Designing a minibinder against a DUF6855 domain-containing protein

The most distinctive residue at this site on the DUF6855 domain-containing protein is a loop arginine, surrounded by the first helix and two strands of a 64-residue minibinder. Every structure and binding effect below was computed, with nothing measured at the bench.

Target: MAAGTRDDPWQLRTPPGSSAYSIHRDETVDPPVLVCQVGSTKLAYHARAVEDLHAWLRERGDWVPLGAADEQKAAAEGTVEAWGRSADNPVGGWYGLRKGYRGRFGMYLPPLLEELGLAELTHEARNNRMRAV

Starting binder: DLLEELLEEYQEEADDKNLGTAVAVATRYDSDLGITTYYFLFRADNGYVLYEYTSDGAEYEYDL

Modelled complex:
């Protein structure tokens, strides 16, 4: 398993397995971030998203739909995406930090939790779900 | 073939809603994220239902 550093990032695929991307943790900034490289674009999420999402999934105790959506699109209630931008989550809003690209939390975070052994994740073309391990 | 798989799945969902066969299929490329967006349009009683799927796996549904 990769170290999740700039020089040894996690190499991941989106839940359907259709697109590759990478994540590394950047602790040189405060608060720390996950830097997510998708194509030529860098996205950023609060690094605490990993532990926060895992804790929330454990609290739910069941399968949770991902519901990934762009920043400008509404997130369906009860999804990982909706939680990742909800006022009720531990950061009080969006885990996404790059303006215009704050969404897709429910796309790019779940494969990282799976890679770290923290979650089970489905890999269907559509309607993917996850739960805590 | 992703397009064929997606069309089959969205057609099944449309059938469950008593919509007909897709009336339009289109794609567009997003160079910033390196993804392709797929659009599947179905006629409904009082308008249309549009399904949008991006090749990274995000999907959206619109009542038009």
């Amino acid at each position: 398993m990769a170290a999740g550093t700039r020089d040894d990032p996690w190499q991941l695929r989106t839940p359907p397995g259709s697109s590759a991307y990478s994540i590394h943790r950047d602790e040189t900034v405060d608060p720390p971030v996950l830097v997510c490289q998708v194509g030529s674009t860098k996205l950023a999420y609060h690094a605490r998203a990993v532990e926060d999402l895992h804790a929330w999934l454990r609290e739910r105790g069941d399968w949770v739909p991902l519901g990934a959506a762009d920043e400008q699109k509404a997130a369906a209630e009860g999804t990982v995406e909706a939680w990742g931008r909800s006022a009720d989550n531990p950061v009080g809003g969006w885990y996404g930090l790059r303006k215009g690209y704050r969404g897709r939390f429910g796309m790019y975070l779940p494969p990282l939790l799976e890679e770290l052994g923290l979650a089970e994740l489905t890999h269907e073309a559509r309607n993917n779900r996850m739960r805590a391990v | 073939d992703l397009l064929e798989e997606l069309l089959e799945e969205y057609q099944e969902e449309a059938d469950d809603k008593n919509l007909g066969t897709a009336v339009a299929v289109a794609t567009r490329y997003d160079s910033d994220l390196g993804i392709t967006t797929y659009y599947f349009l179905f006629r409904a009683d009082n308008g249309y239902v549009l399904y949008e799927y991006t090749s990274d796996g995000a999907e959206y549904e619109y009542d038009l």

All changes were to the binder, each made on the running best and judged against it. That role initially belonged to the starting sequence.

1. E9Q removed a charge from the first helix, where E9 lay against that arginine, the target's R126. What it did to predicted binding was leave it about as it was. Q9 rested on R126 too, and since the glutamate had formed no salt bridge here, its charge probably mattered little. The starting sequence stayed in place.

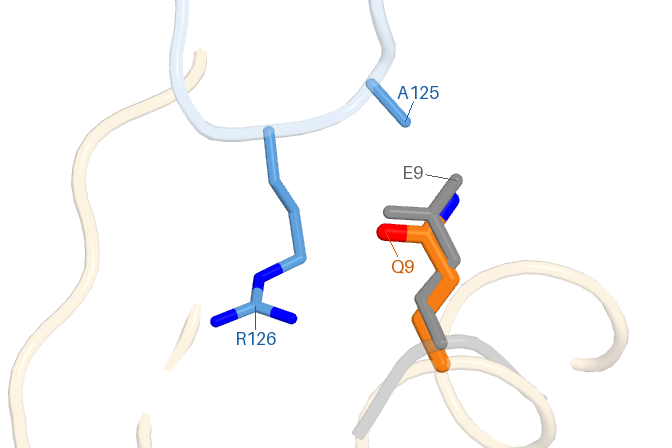
E9Q beside target A125 and R126, with the old side chain gray, the new one orange and target residues blue. Dashes in these pictures mark polar contacts in a single prediction; the text follows the consensus of the predictions, so the two can differ.

2. S55L and G57M enlarged two small residues. Loop residue S55 had hydrogen-bonded through backbone to target S18, and G57, on the fourth strand, grazed target P16 and M107. In this model, the pair appeared to leave the binder much worse at binding. No reliable placement emerged. Crowding around this tight turn is plausible, though either change could have been responsible.

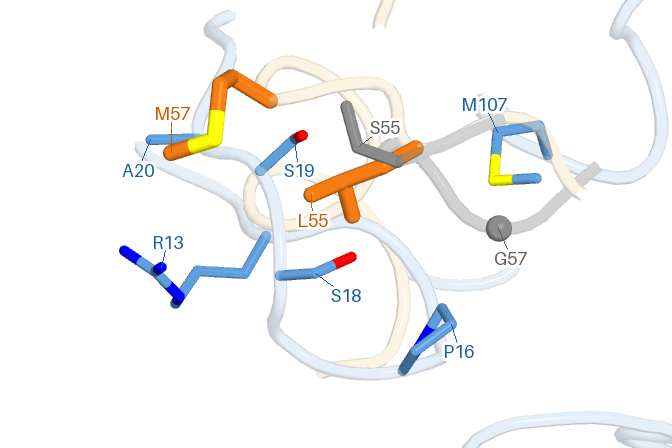
S55L and G57M laid onto the earlier pose, near target P16, S18 and M107.

3. L6K put a positive charge on the first helix, where the leucine had leaned on target R126. The predicted outcome for target engagement was a loss. The binder's position became uncertain, perhaps because lysine and arginine repel.

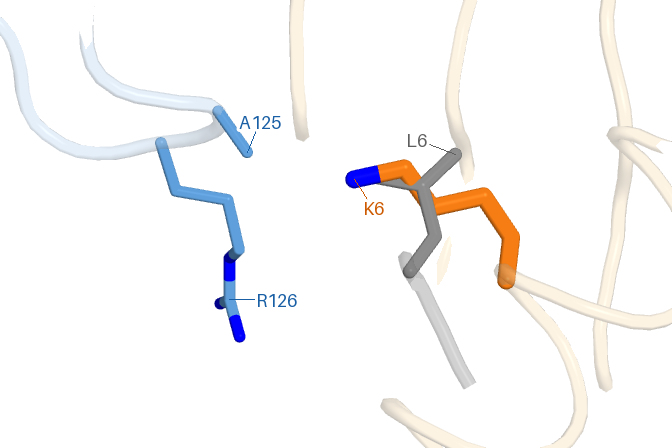
L6K near target A125 and R126.

4. L6A, Y53S and G57A came together. L6 had touched target R126, and G57 had skimmed target P16 and M107. Y53, on the third strand, had covered target A125 and R126 while hydrogen-bonding to the A125 backbone. Their computed effect was to weaken binding severely. The complex could not be modelled convincingly. Serine has neither tyrosine's ring nor its reach, making Y53S a suspect, but it was never tested alone.

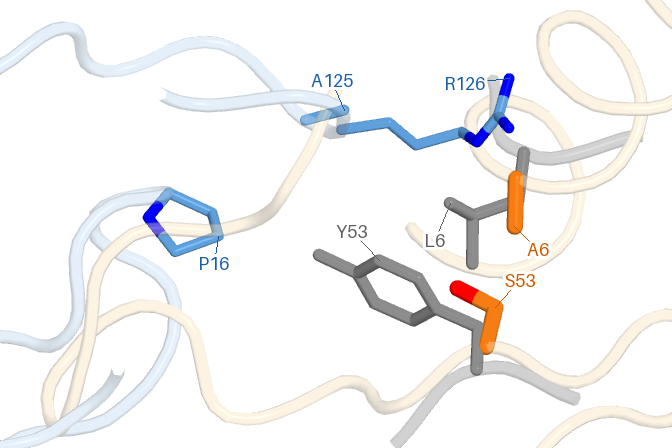
Y53S and L6A laid onto the earlier pose, near target P16, A125 and R126.

5. Y60K replaced a fourth-strand tyrosine that sat against target A69 and K73 and hydrogen-bonded to target D70, including its backbone. The modelled binder came out worse at binding. Its placement was unreliable, but losing a broad ring and bringing a positive charge toward K73 could both have hurt.

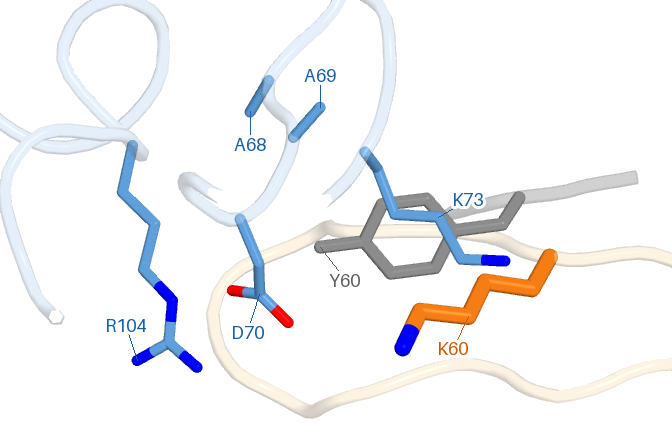
Y60K near target A69, D70 and K73.

6. E13Q neutralized a first-helix glutamate that had a salt bridge to target R126. The result for predicted engagement was a setback. No trustworthy arrangement was found. Glutamine keeps roughly the same shape, so the charge was probably what counted.

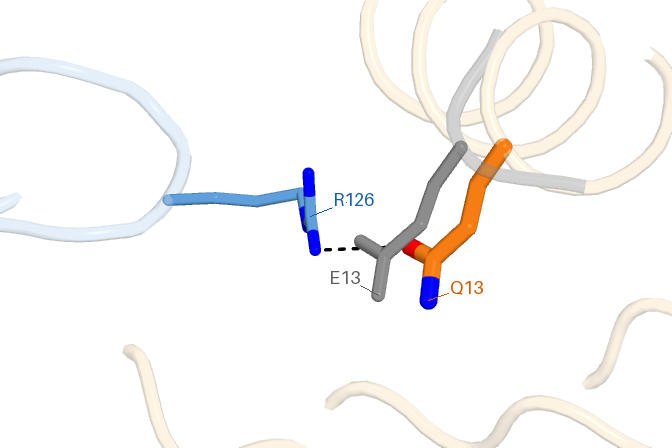
E13Q beside target R126.

7. E59Q neutralized a fourth-strand glutamate that both lay against target R126 and formed a salt bridge with it. What this did to predicted binding was strengthen it greatly. Q59 still touched R126 and now hydrogen-bonded to target N127, including its backbone. An amide can donate hydrogen bonds as well as accept them, which likely suited this spot better than a carboxylate. Meanwhile, binder E9 shifted from simple contact with R126 to a salt bridge. This design became the running best.

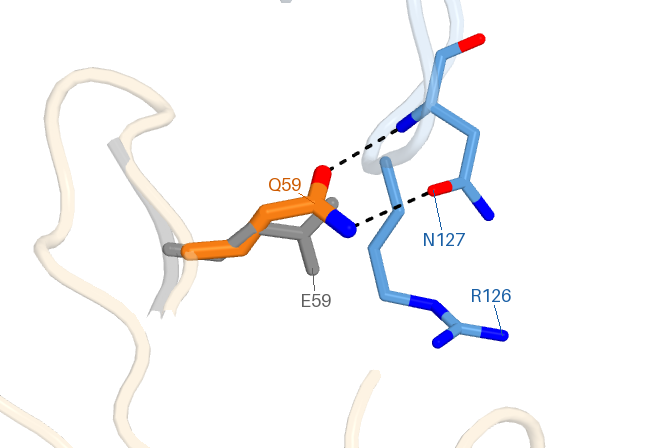
E59Q beside target R126 and N127.

8. D56Y altered a well-connected loop residue. D56 had a salt bridge to target R104, hydrogen bonds with target Y108 and, through backbone, T14, and close contact with target T14 and M107. In the model, the change left the binder far worse at binding. There was no dependable pose to inspect, but a bulky, neutral ring seems a poor substitute for a compact acid with so many partners.

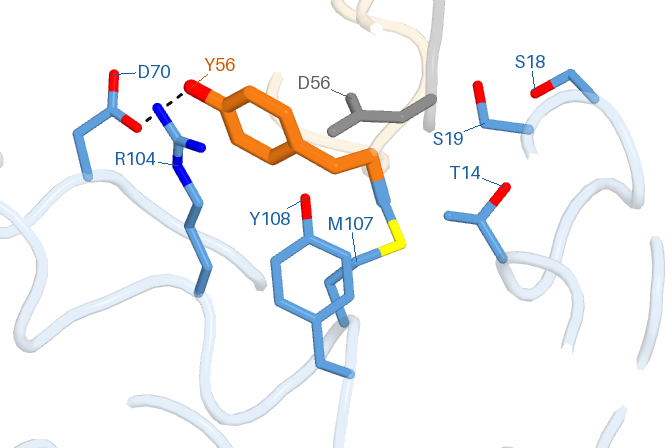
D56Y among target T14, R104, M107 and Y108.

9. E9Q was paired with L33M. E9 now had its salt bridge to target R126, while loop residue L33 nestled against target V38, T41 and R104. The computed outcome for engagement was a loss. Q9 touched and hydrogen-bonded to R126, and M33 kept V38 and T41 but left R104. New hydrogen bonds from binder D32 to target S40 and binder Y62 to target K73 apparently did not compensate. The missing salt bridge was a possible cause, although this pair could not establish that.

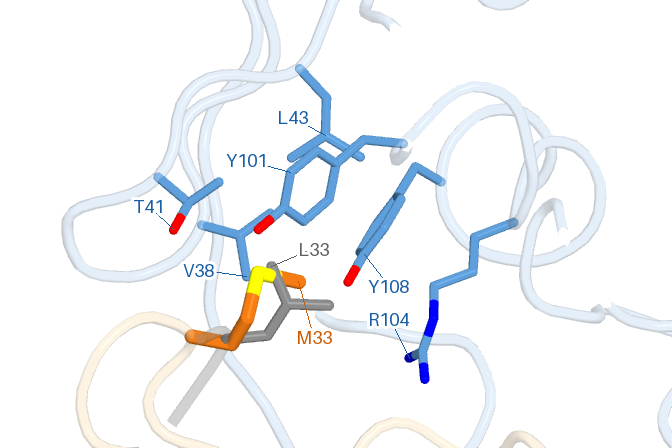
L33M near target V38, T41 and R104.

10. E5A and Y60R changed a first-helix glutamate that brushed target A125 and the tyrosine beside target A69, D70 and K73. Together they weakened predicted binding sharply. A5 made no lasting contact. R60 hydrogen-bonded to the backbone of target A74, but lost A69 and D70 and pressed its positive charge close to K73. That repulsion would fit the Y60K result, though E5A may have contributed.

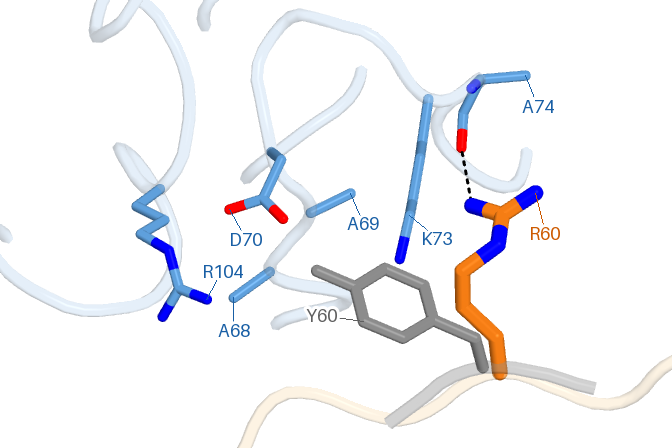
Y60R near target A69, D70, K73 and A74.

11. S55Y and D56L replaced the serine bonded to target S18 and the aspartate held among target T14, R104, M107 and Y108. In this model, they appeared to make the binder much poorer at binding. Its position could not be settled. Their shares are unknown, but larger, less polar residues again seemed ill-suited to this turn.

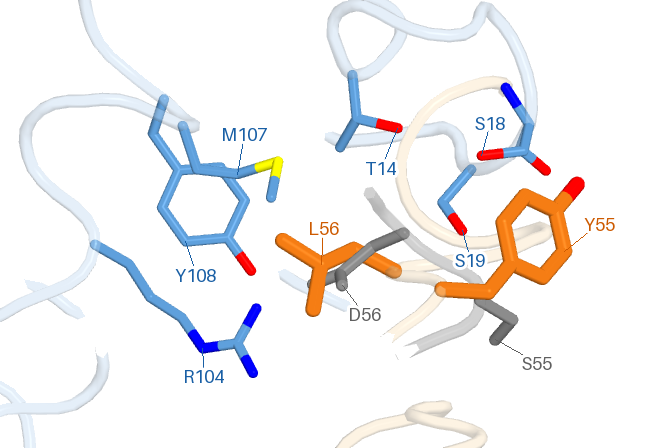
D56L and S55Y laid onto the earlier pose, near target T14, S18, R104 and Y108.

12. L6D, E9F and E13L reworked the helix face toward target R126, which L6 had only grazed and both glutamates had salt-bridged. The predicted outcome was a large loss of engagement. D6 formed its own salt bridge and F9 lay on R126, but L13 had no stable partner. Binder Y10 also left R126, Y53 lost its bond to target A125, and L33 left target R104, although D32 gained backbone bonds to target S40 and T41. The relocated acid apparently could not replace the original arrangement.

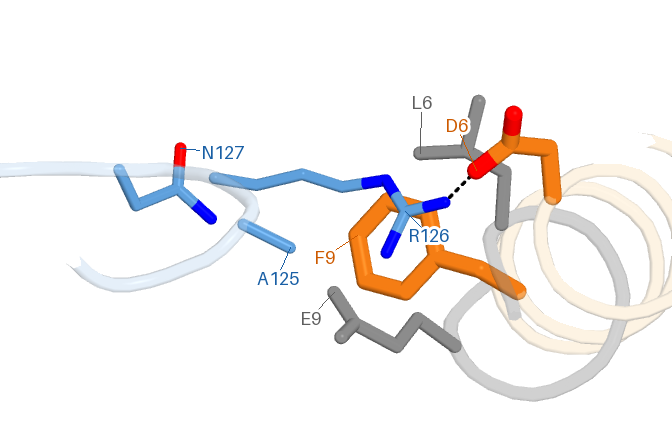
E9F and L6D near target A125, R126 and N127.

13. E9Q was tried alone again, this time with E9 salt-bridged to target R126. Its effect on computed binding was to weaken it. Q9 kept contact and a hydrogen bond with R126. Binder Q59 traded its bond to the target N127 backbone for one to R126, L33 left target R104, and Y62 bonded to target K73. A change that was harmless in design 1 now carried a cost, probably because E59Q had given E9's charge a job. E9Q could therefore also account for design 9.

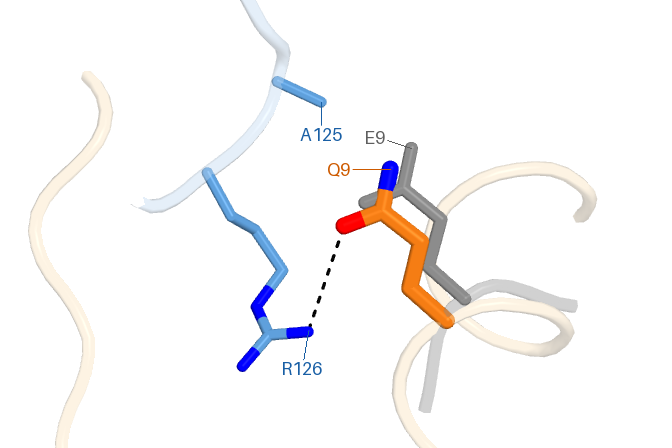
E9Q beside target A125 and R126.

14. Q59E and Y60D placed acids at the glutamine bonded to target N127 and the tyrosine against target A69, D70 and K73. The modelled binder ended up far worse at binding. E59 regained its salt bridge to target R126 but gave up N127. D60 scarcely reached K73, and binder E52 lost its salt bridge to that lysine. Undoing E59Q presumably explained much of this, so the cost of Y60D remained uncertain.

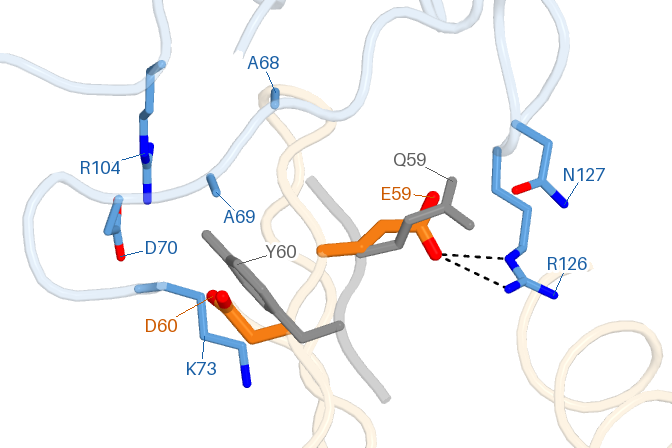
Y60D and Q59E near target D70, K73, R126 and N127.

15. L6V, D32N and L33M were combined. L6 had skimmed target R126, loop residue D32 had a backbone hydrogen bond to target T41, and L33 touched target V38, T41 and R104. The predicted outcome for engagement was an improvement. V6 only brushed target A125. N32 bonded backbone to backbone with target S40 and T41, and M33 reached target V38, T41, L43 and Y101. A better-seated loop is a plausible reason, but no single change can take credit, and similar backbone bonds had appeared with D32 in design 12. All three entered the running best.

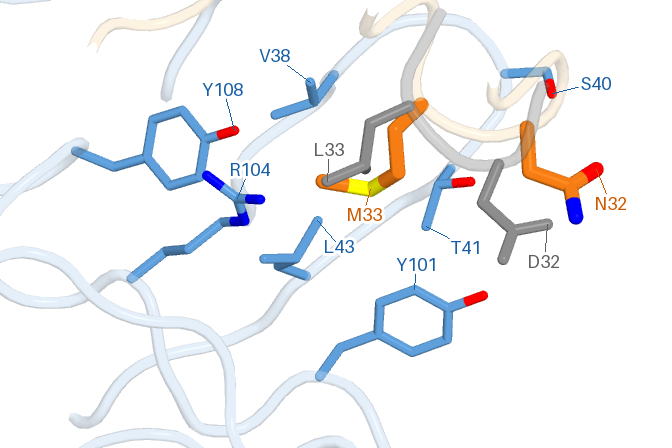
L33M and D32N near target V38, S40, T41, L43 and Y101.

16. Y10A removed a first-helix ring that rested on target R126. What it did to predicted binding was weaken it drastically. A10 held no lasting contact, binder Y53 lost its hold on target A125, and D56 no longer pressed against target T14. The ring probably both cradled the arginine and supported the surrounding interface.

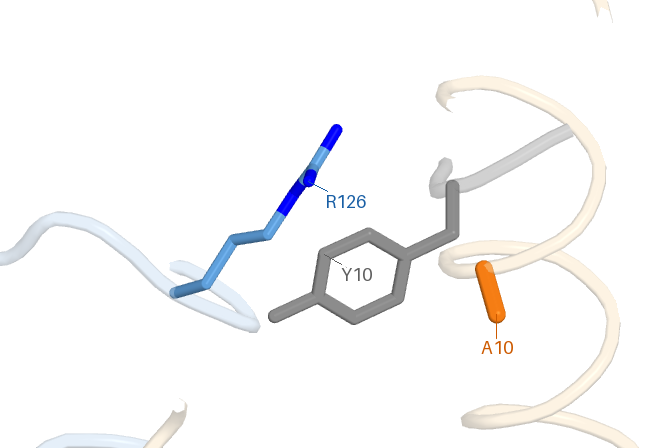
Y10A beside target R126.

17. N32Y, T54E and A58D were made together. N32 had backbone bonds to target S40 and T41. The strand residues T54 and A58 both grazed target R104, with A58 also near target A68 and M107. In the model, the binder appeared far less able to bind. No credible pose remained to identify the cause. The ring may have disturbed the loop, or the new acids may have crowded binder D56.

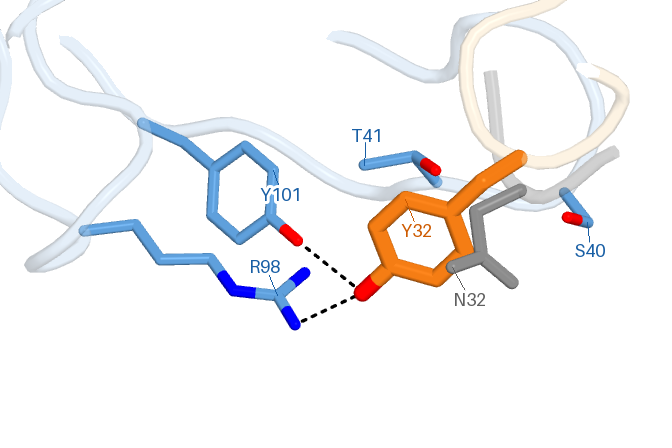
N32Y near target S40, T41, R98 and Y101.

18. E5K and E13R reversed two helix charges, E5 having touched target A125 and E13 having salt-bridged target R126. The computed outcome for engagement was a heavy loss. K5 only skimmed A125, R13 found no steady partner, and binder Q59 lost its bond to the target N127 backbone, though Y62 gained one to target K73. Positive charge probably suited the surroundings of R126 poorly, and E13Q had already suggested a need for that acid.

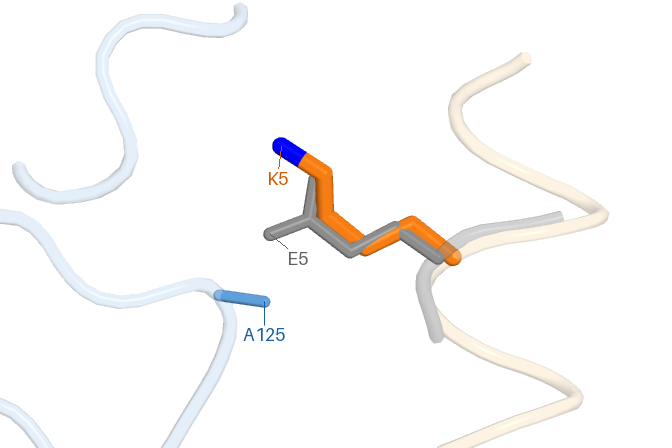
E5K beside target A125.

19. L2Q and I35L changed two marginal contacts. L2, on the first helix, had brushed target S18, and I35, on the second strand, had brushed target R104 and Y108. Their predicted effect was to strengthen binding. Q2 remained peripheral, L35 added a faint touch on target S19, and binder Q59 settled against target N127. These small shifts do not really explain the gain or divide it between the changes. Both were kept.

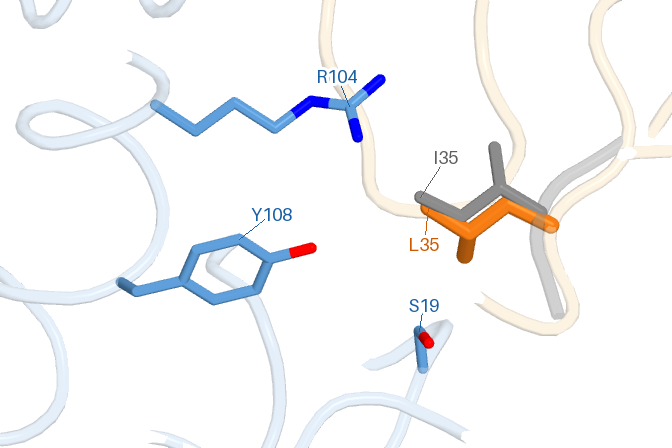
I35L near target S19, R104 and Y108.

Design 19 was the best overall, carrying L2Q, L6V, D32N, L33M, I35L and E59Q. It was predicted to bind far better than the start, with a confidently modelled interface.

Final binder: DQLEEVLEEYQEEADDKNLGTAVAVATRYDSNMGLTTYYFLFRADNGYVLYEYTSDGAQYEYDL

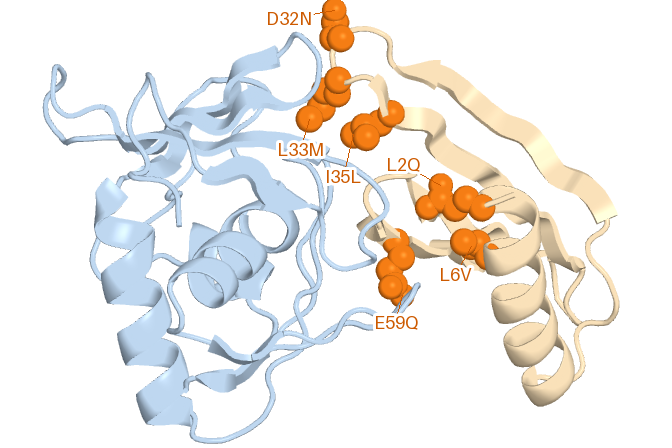
The final complex, with the target pale blue, the binder pale orange and side chains that differ from the start as orange spheres.

Around target R126, the predictions favor acids at binder positions 9 and 13, tyrosine at 10 and probably 53, and a neutral glutamine at 59 that can hydrogen-bond to target N127. The acid at 9 mattered once that glutamine was present. They also favor a compact turn of binder S55, D56 and G57, with the aspartate meeting target R104 and Y108.

At target K73, the preferred model keeps binder E52 for a salt bridge and Y60 for its ring, whose hydrogen bond ended up on the target A74 backbone. Binder N32 pairs with the backbone of target S40 and T41, while M33 finally rests on target V38, Y101 and Y108, though support for these two comes only from combined changes. The predictions argue against positive charge facing R126 or K73, bulky residues in the turn, and stripping away the interface tyrosines.